The starting design was a helical minibinder of 83 residues, set against a peptidyl-prolyl cis-trans isomerase. All structures and binding effects described here were computed, and none was measured.

Target sequence: MSLIAHFDTDRGAIRVELAAEQAPLTVANFVNLAQRGFYDGLTFHRVIPDFMIQGGCPRGTGTGGPGYKFEDETRNGLKHERGVLSMANAGPNTNGSQFFITHVACPWLDGKHTVFGKVIEGQEVVDKVQQGDHIRSIRIEGDAAPVLAARADRVAEWNRALDA

Starting design: SEEKEEQEIFSKIVKAYRKNPDKLSKKSRKIFEKLLSSFVSSDNYKDAFKDLLNLSIDDLKDLFGGDDELFEEIAEIIKKKRQ

A model of the two together, with the target as the first chain:
């Protein structure tokens, strides 16, 4: 059974199939944050028309993160096509909580940002999101226990940072 | 707003690159791809504007590949922001 992230946004629902086999560390991070409610009530703070929508900053400014960083998973064969979920970053191995969803193919990002999901429903919602729209919630559908258990030490480390 | 204007400029630059990425010189392509990557920064996206404002007129012409109307629009916006 696939892991699905269900985004409930001001513009409607977006459903994203998570790439747990190709980007397991990144998916574990995203799932852990989502299940903790970390993303609930945050905004899409950067929307560039006909390019992408970006969210997941706890400050709403683009400068915030979860209090930790982790390594890229960019050698997994996934490319920035239209409708992928990928990690924003500040250079190599600086992933935190911020992500983006593409409007269009962005091949110049391949190998530089970890693609970790594909929109399977609601691309028309992605296309309509405006800056400042809320992520009301992100729910994880499917059994996340295996991906979290396989990275239990990393998840525990991240949760200590989040609880601090 | 200024932020909305910046996002519209970024969108036009992305569209121009997507039309004809192979028309760019090797130098211009590297500059432009670095600029586009900075648009998805999780930290200092303001450096993207610094990179944009440092583009030469020749780089901008290469980027827009004969779309003179779009080139003139973007070049004028960049000139204004440099002031």
């Amino acid at each position: 059974m696939s892991l699905i992230a269900h985004f409930d946004t001001d513009r409607g629902a977006i459903r994203v199939e998570l790439a747990a086999e190709q980007a397991p560390l990144t998916v574990a991070n995203f799932v852990n944050l989502a299940q903790r409610g970390f993303y609930d009530g945050l905004t899409f703070h950067r929307v560039i028309p006909d390019f992408m929508i970006q969210g997941g900053c706890p400050r709403g400014t683009g400068t915030g993160g979860p209090g930790y960083k982790f390594e890229d998973e960019t050698r997994n064969g996934l490319k920035h096509e239209r409708g992928v979920l990928s990690m924003a970053n500040a250079g190599p191995n600086t992933n935190g909580s911020q992500f983006f969803i593409t409007h269009v193919a962005c091949p110049w990002l391949d190998g530089k940002h970890t693609v970790f999901g594909k929109v399977i429903e609601g691309q028309e919602v992605v296309d309509k999101v405006q800056q400042g729209d809320h992520i009301r919630s992100i729910r994880i559908e499917g059994d996340a226990a295996p991906v979290l258990a396989a990275r239990a030490d990393r998840v525990a480390e991240w949760n200590r940072a989040l609880d601090a | 707003s200024e932020e909305k204007e910046e996002q519209e400029i970024f969108s036009k630059i992305v569209k121009a690159y997507r039309k004809n990425p192979d028309k760019l010189s090797k130098k211009s392509r590297k500059i432009f791809e670095k600029l586009l990557s900075s648009f998805v920064s999780s930290d200092n996206y303001k450096d993207a504007f610094k990179d944009l404002l440092n583009l030469s007129i020749d780089d901008l012409k290469d980027l827009f590949g004969g779309d003179d109307e779009l080139f003139e629009e973007i070049a004028e916006i960049i000139k204004k922001k440099r002031q």

The binder's first helix ran from target Gln131 past Ile48, Pro49 and Asp50 to Trp108. Its second helix placed Phe39 against target Ile48 and Phe51, and Val40 among Phe51, Met52, Phe100, Leu109 and His113. Just beyond, binder Ser41 and Ser42 hydrogen-bonded to target Arg46, Gln54, Asn89 and Ala90. Every change below was made in the binder.

The mutant with N20E and D43E was expected to bind about as well as the start and was not kept. Position 20, in a loop, had no steady target contact either way. In the third helix, Glu43 rested against target Ala90 and made a backbone hydrogen bond with Gly62, both of which Asp43 had only grazed, but no benefit followed.

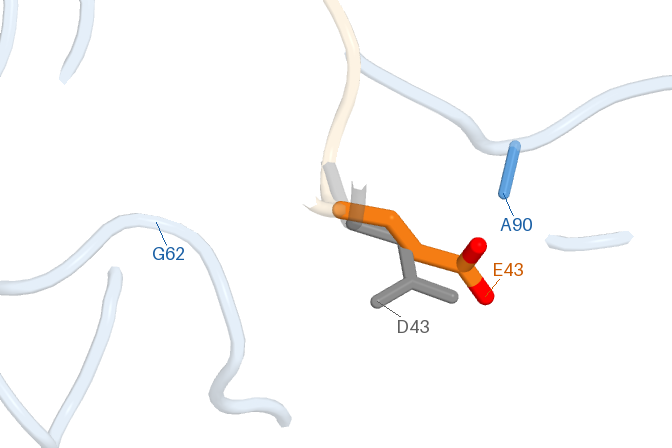
D43E beside target Gly62 and Ala90, with the old side chain gray, the new one orange and target residues blue. Each close-up shows one of several predicted models, with close polar atoms joined by dashes; a bond that most other predictions lack is treated as absent in the text.

F10S with V40F was expected to hurt. Ser10 still touched target Ile48, though with far less nonpolar surface to offer. Phe40 kept the valine's partners and reached target Ala88, while binder Ser41 lost its bond to Gln54. The ring may have crowded its neighbors, but either change could have been responsible.

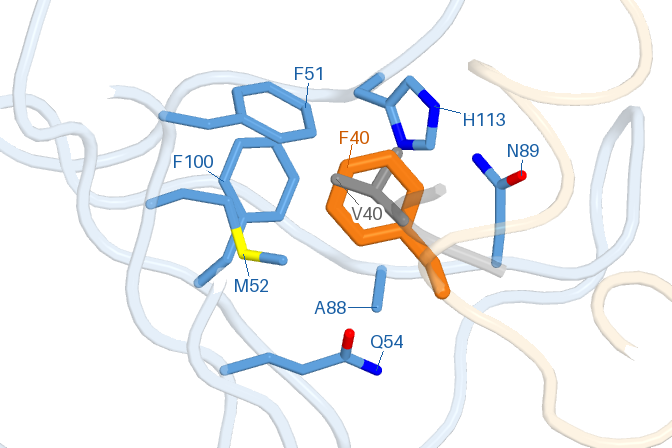
V40F among target Phe51, Met52, Phe100 and His113.

Combining F39Y, V40P and S42A was expected to give a much weaker binder. The mutant could not be placed reliably, so its contacts were unknown. Proline lacks a backbone NH and may have distorted the end of the second helix, though the tyrosine and alanine also altered this closely bound stretch.

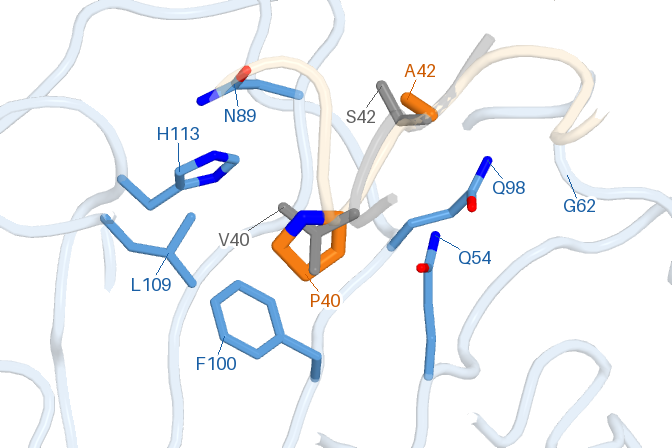
V40P and S42A with target Asn89, Gln98, Phe100 and Leu109.

S11G and N44G together were expected to help, and this mutant became the best design so far. Ser11 had hydrogen-bonded to the backbone of target Pro49, whereas Gly11 only brushed Pro49 and Ile48. Position 44 stayed clear of the target. Binder Gln7 gained a hydrogen bond to the backbone of target Val47, so perhaps removing a side chain let the first helix settle differently.

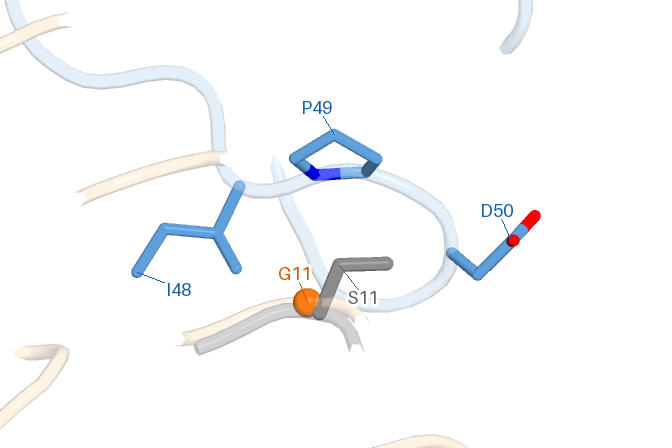
S11G beside target Ile48, Pro49 and Asp50.

Adding E8I and R18F was expected to hurt badly. Ile8 gave up a faint contact with target Pro49. Phe18 lay against target Val104 and Trp108 as the arginine had, but binder Val14 lost Trp108 and Gln7 lost Ile48. A rigid, uncharged ring may have seated the first helix less well.

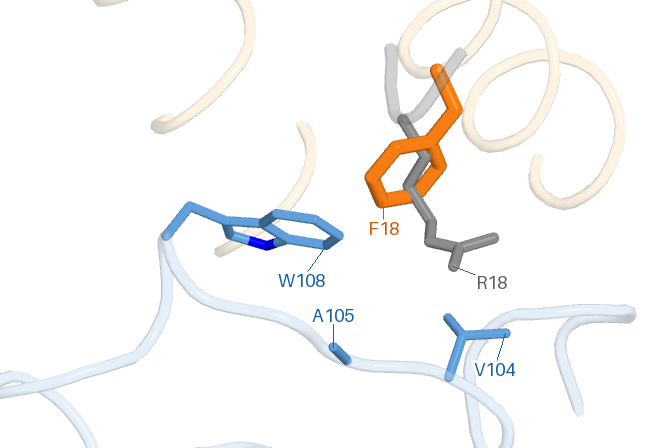
R18F with target Val104, Ala105 and Trp108.

A weaker binder was also expected from S41N with S42K. Asn41 kept the backbone bond to target Arg46 but lost the one to Gln54. Lys42 held its main-chain pairing with target Asn89 and reached the backbone of Thr94, while giving up the serine's other bonds to Asn89, Ala90 and Gln98. Longer side chains may have fitted this snug turn poorly.

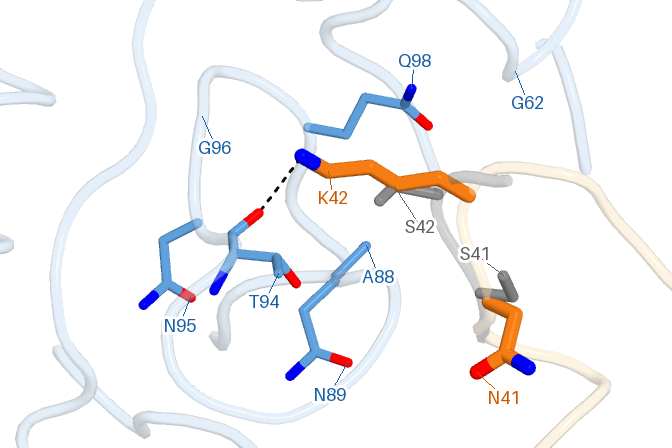
S42K and S41N near target Asn89, Thr94 and Gln98.

The pair R18E and S42A was expected to weaken binding greatly. Glu18 left target Trp108 and hardly reached Val104, and binder Gln7 lost its bond to Val47. Ala42 kept the serine's packing and main-chain pairing with target Asn89, but not its other hydrogen bonds. With both ends of the interface altered, the cost could not be assigned to one.

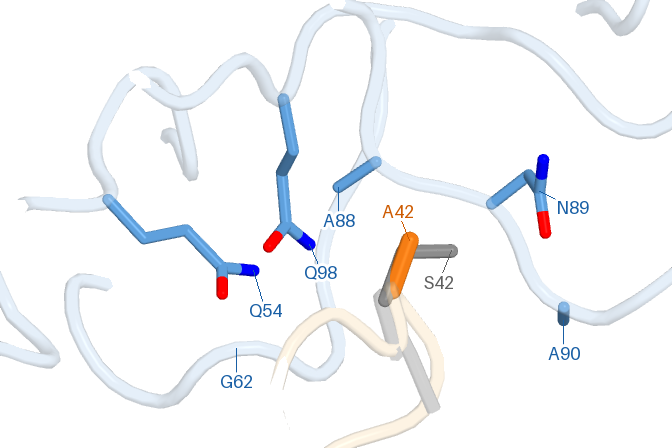
S42A with target Ala88, Asn89, Ala90 and Gln98.

The mutant carrying K15R, F39L and S42T was expected to be a stronger binder and became the best design so far. Arg15 formed a salt bridge with target Asp50, which Lys15 had by then only skimmed. Leu39 preserved the nonpolar contacts with Ile48 and Phe51 and the backbone bond to Arg46. Thr42 retained the packing and main-chain pairing with Asn89 but shed the serine's other hydrogen bonds, suggesting that these were dispensable. Binder Ser41 gained a bond to the Asn89 backbone. The salt bridge was a plausible contributor, though no change was tested alone.

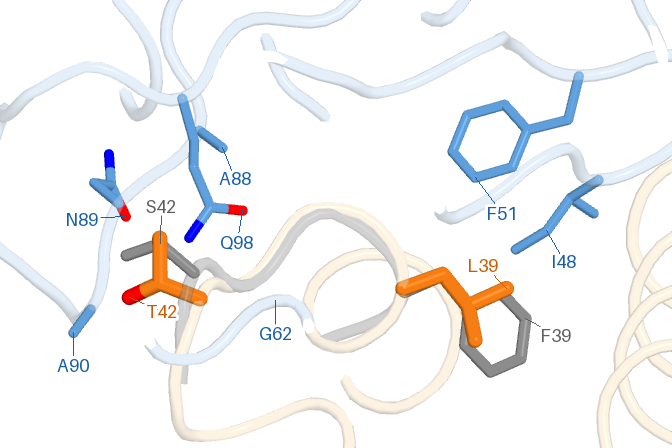
S42T and F39L with target Ile48, Phe51, Asn89 and Gln98.

On that background, R18V with D43E was expected to hurt severely. Arg18 now hydrogen-bonded to the backbone of target Ala105 as well as touching Val104 and Trp108, and the short valine kept only Trp108. Glu43 leaned on target Ala90, and binder Ser41 lost its bond to Asn89. Since D43E had appeared earlier without evident harm, losing the arginine was the likelier cause.

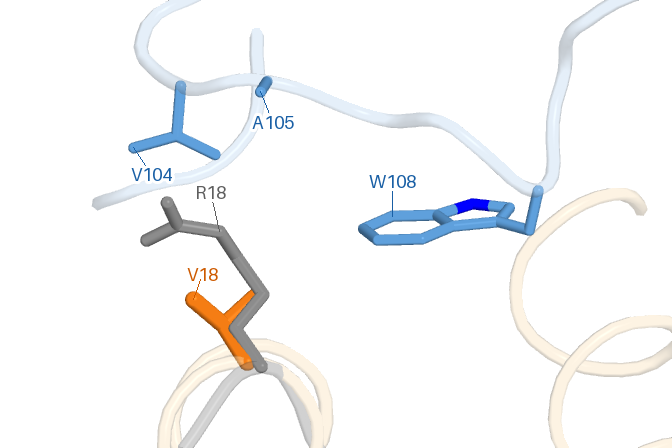
R18V with target Val104, Ala105 and Trp108.

E3T, G11N and R18D were jointly expected to make a weaker binder. Thr3 lost the glutamate's hydrogen bond to target Gln131, and Asn11 pressed against Pro49. Asp18 abandoned the arginine's contacts and brought a negative charge near target Asp50, probably causing repulsion. Binder Gln7 and Phe10 both left Ile48, and a new salt bridge from binder Glu2 to target Arg46 did not make up the difference.

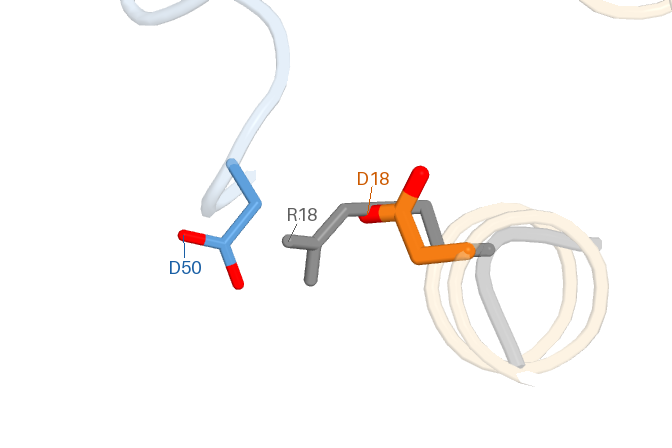
R18D near target Asp50, with the old binder laid onto the new pose.

F10L, R18W and L36V were expected to hurt considerably. Leu10 scarcely reached target Ile48, while Val36 kept Trp108 and added Phe51. Trp18 spread over target Ala105, Pro107 and Trp108 but lost Val104 and the hydrogen bond to Ala105. Binder Gln7 also came away from Arg46 and Val47, so the bulky ring may have made its contacts at the expense of the helix's fit.

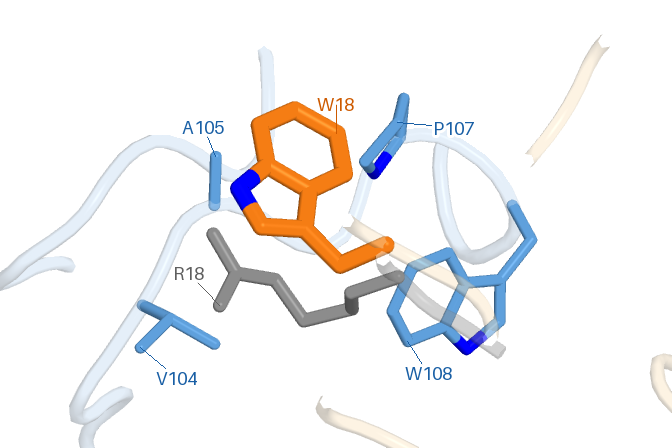
R18W with target Val104, Ala105, Pro107 and Trp108.

K4L with K81Y was expected to make little difference, and neither was carried forward. Leu4 settled against target Gln131, which the lysine had only grazed, while binder Gln7 lost touch with Arg46. Position 81, in the fifth helix, remained off the interface. A nonpolar contact with this polar edge seemed to offer little.

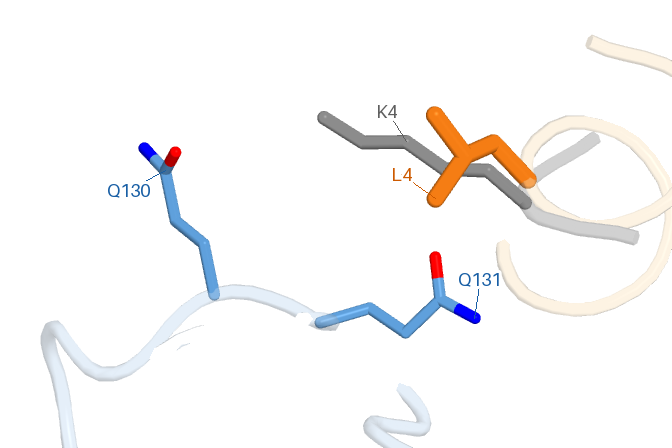
K4L beside target Gln130 and Gln131.

The double methionine mutant, F10M and L36M, was expected to be a weaker binder. Met10 still met target Ile48, and Met36 still met Trp108. Elsewhere, binder Arg18 lost its bond to Ala105 and Val40 gained a backbone bond with Asn89. These contacts did not clearly explain the result.

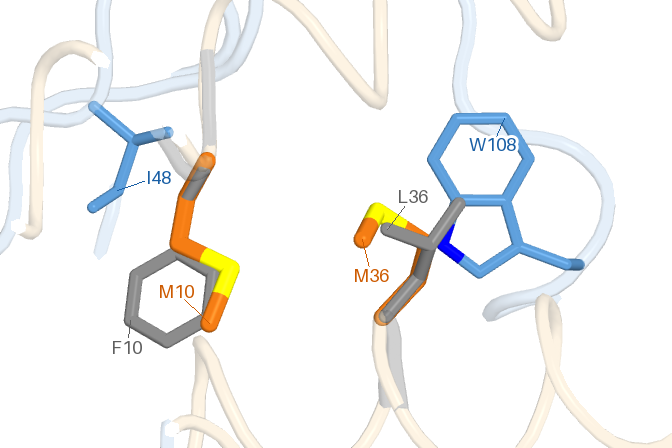
L36M and F10M with target Trp108 and Ile48.

R18E, L36I and T42I together were expected to hurt. Glu18 held on to target Val104 but lost Trp108 and Ala105, while Ile36 kept the leucine's contact with Trp108. Ile42 stayed paired with target Asn89 but exchanged Ala88 and Gln98 for Thr63, and binder Ser41 lost its bond to Asn89. Isoleucine may have been too large for the threonine's niche, although the missing arginine could also have accounted for the decline.

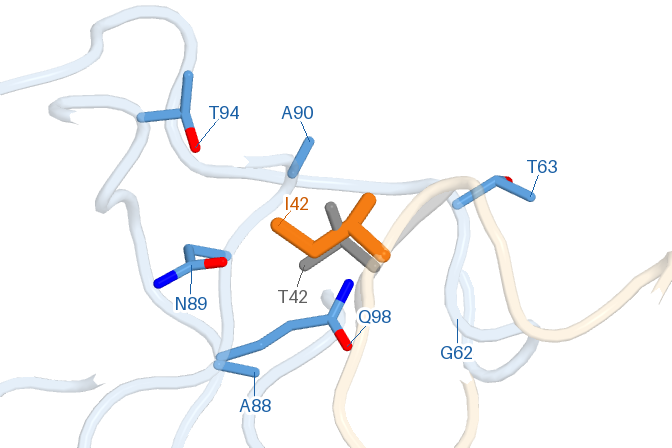
T42I with target Thr63, Ala88, Asn89 and Gln98.

V14F with R15E was expected to bind far more weakly. Phe14 added target Asp50 and Val104 to the valine's contacts with Phe51 and Trp108, but binder Arg18 lost Val104, Ala105 and Trp108, perhaps displaced by the ring. Glu15 could not sustain the salt bridge to the likewise acidic Asp50 and made no steady contact.

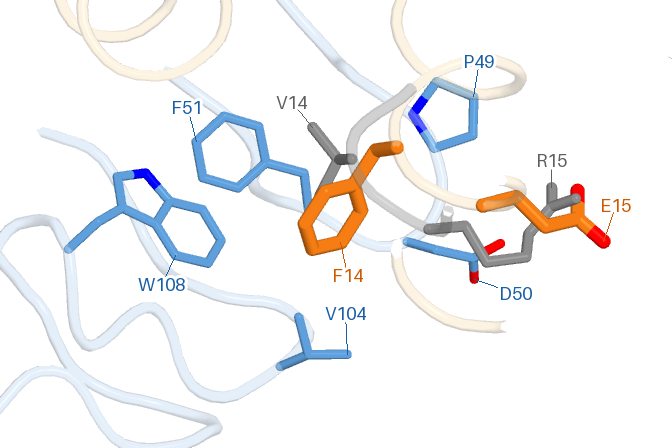
V14F and R15E near target Asp50, Phe51, Val104 and Trp108.

K4P, R18K and L39D were expected to do great harm to binding. No dependable placement on the target emerged. Aspartate put a charge where Leu39 had met the nonpolar target residues Ile48 and Phe51, proline could have disturbed the first helix, and lysine lacked arginine's flat guanidinium group. Any of these might have contributed.

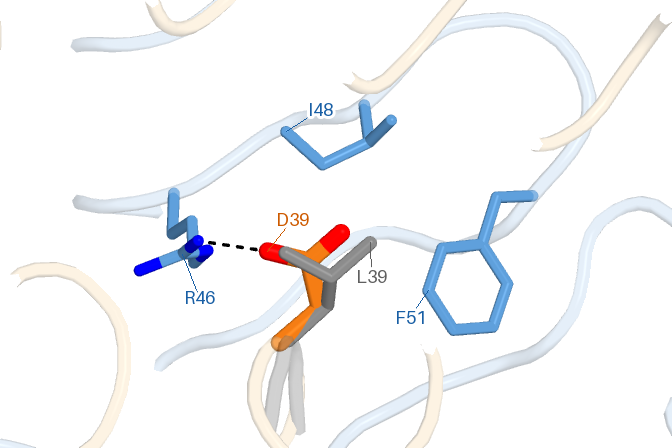
L39D with target Arg46, Ile48 and Phe51.

The best design overall carried S11G, K15R, F39L, S42T and N44G. It was confidently placed on the target and was expected to be a much stronger binder than the start.

Final design: SEEKEEQEIFGKIVRAYRKNPDKLSKKSRKIFEKLLSSLVSTDGYKDAFKDLLNLSIDDLKDLFGGDDELFEEIAEIIKKKRQ

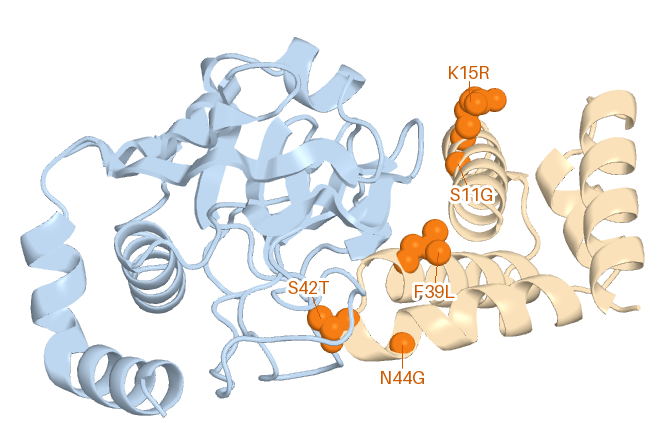
The whole final complex, with the target pale blue, the binder pale orange and side chains that differ from the start as orange spheres.

Because changes always came in groups, the preferences at single positions remain inferences. The predictions favor a nonpolar center, with binder Val40 among target Phe51, Met52, Phe100, Leu109 and His113, Leu39 and Phe10 against Ile48, and Val14 and Leu36 against Trp108. Beside it, they favor small polar residues at binder positions 41 and 42, with backbone bonds from this stretch to target Arg46 and Asn89. Along the first helix, they favor Gln7 bonding to the backbone of target Val47, glycine at position 11, Arg15 paired with Asp50, and Arg18 reaching Val104, Ala105 and Trp108. Every mutant that replaced Arg18 was expected to bind more weakly. The predictions argue against acidic residues at binder positions 15, 18 and 39, aromatic bulk at 14, 18 and 40, long side chains at 42, and proline in the contacting helices.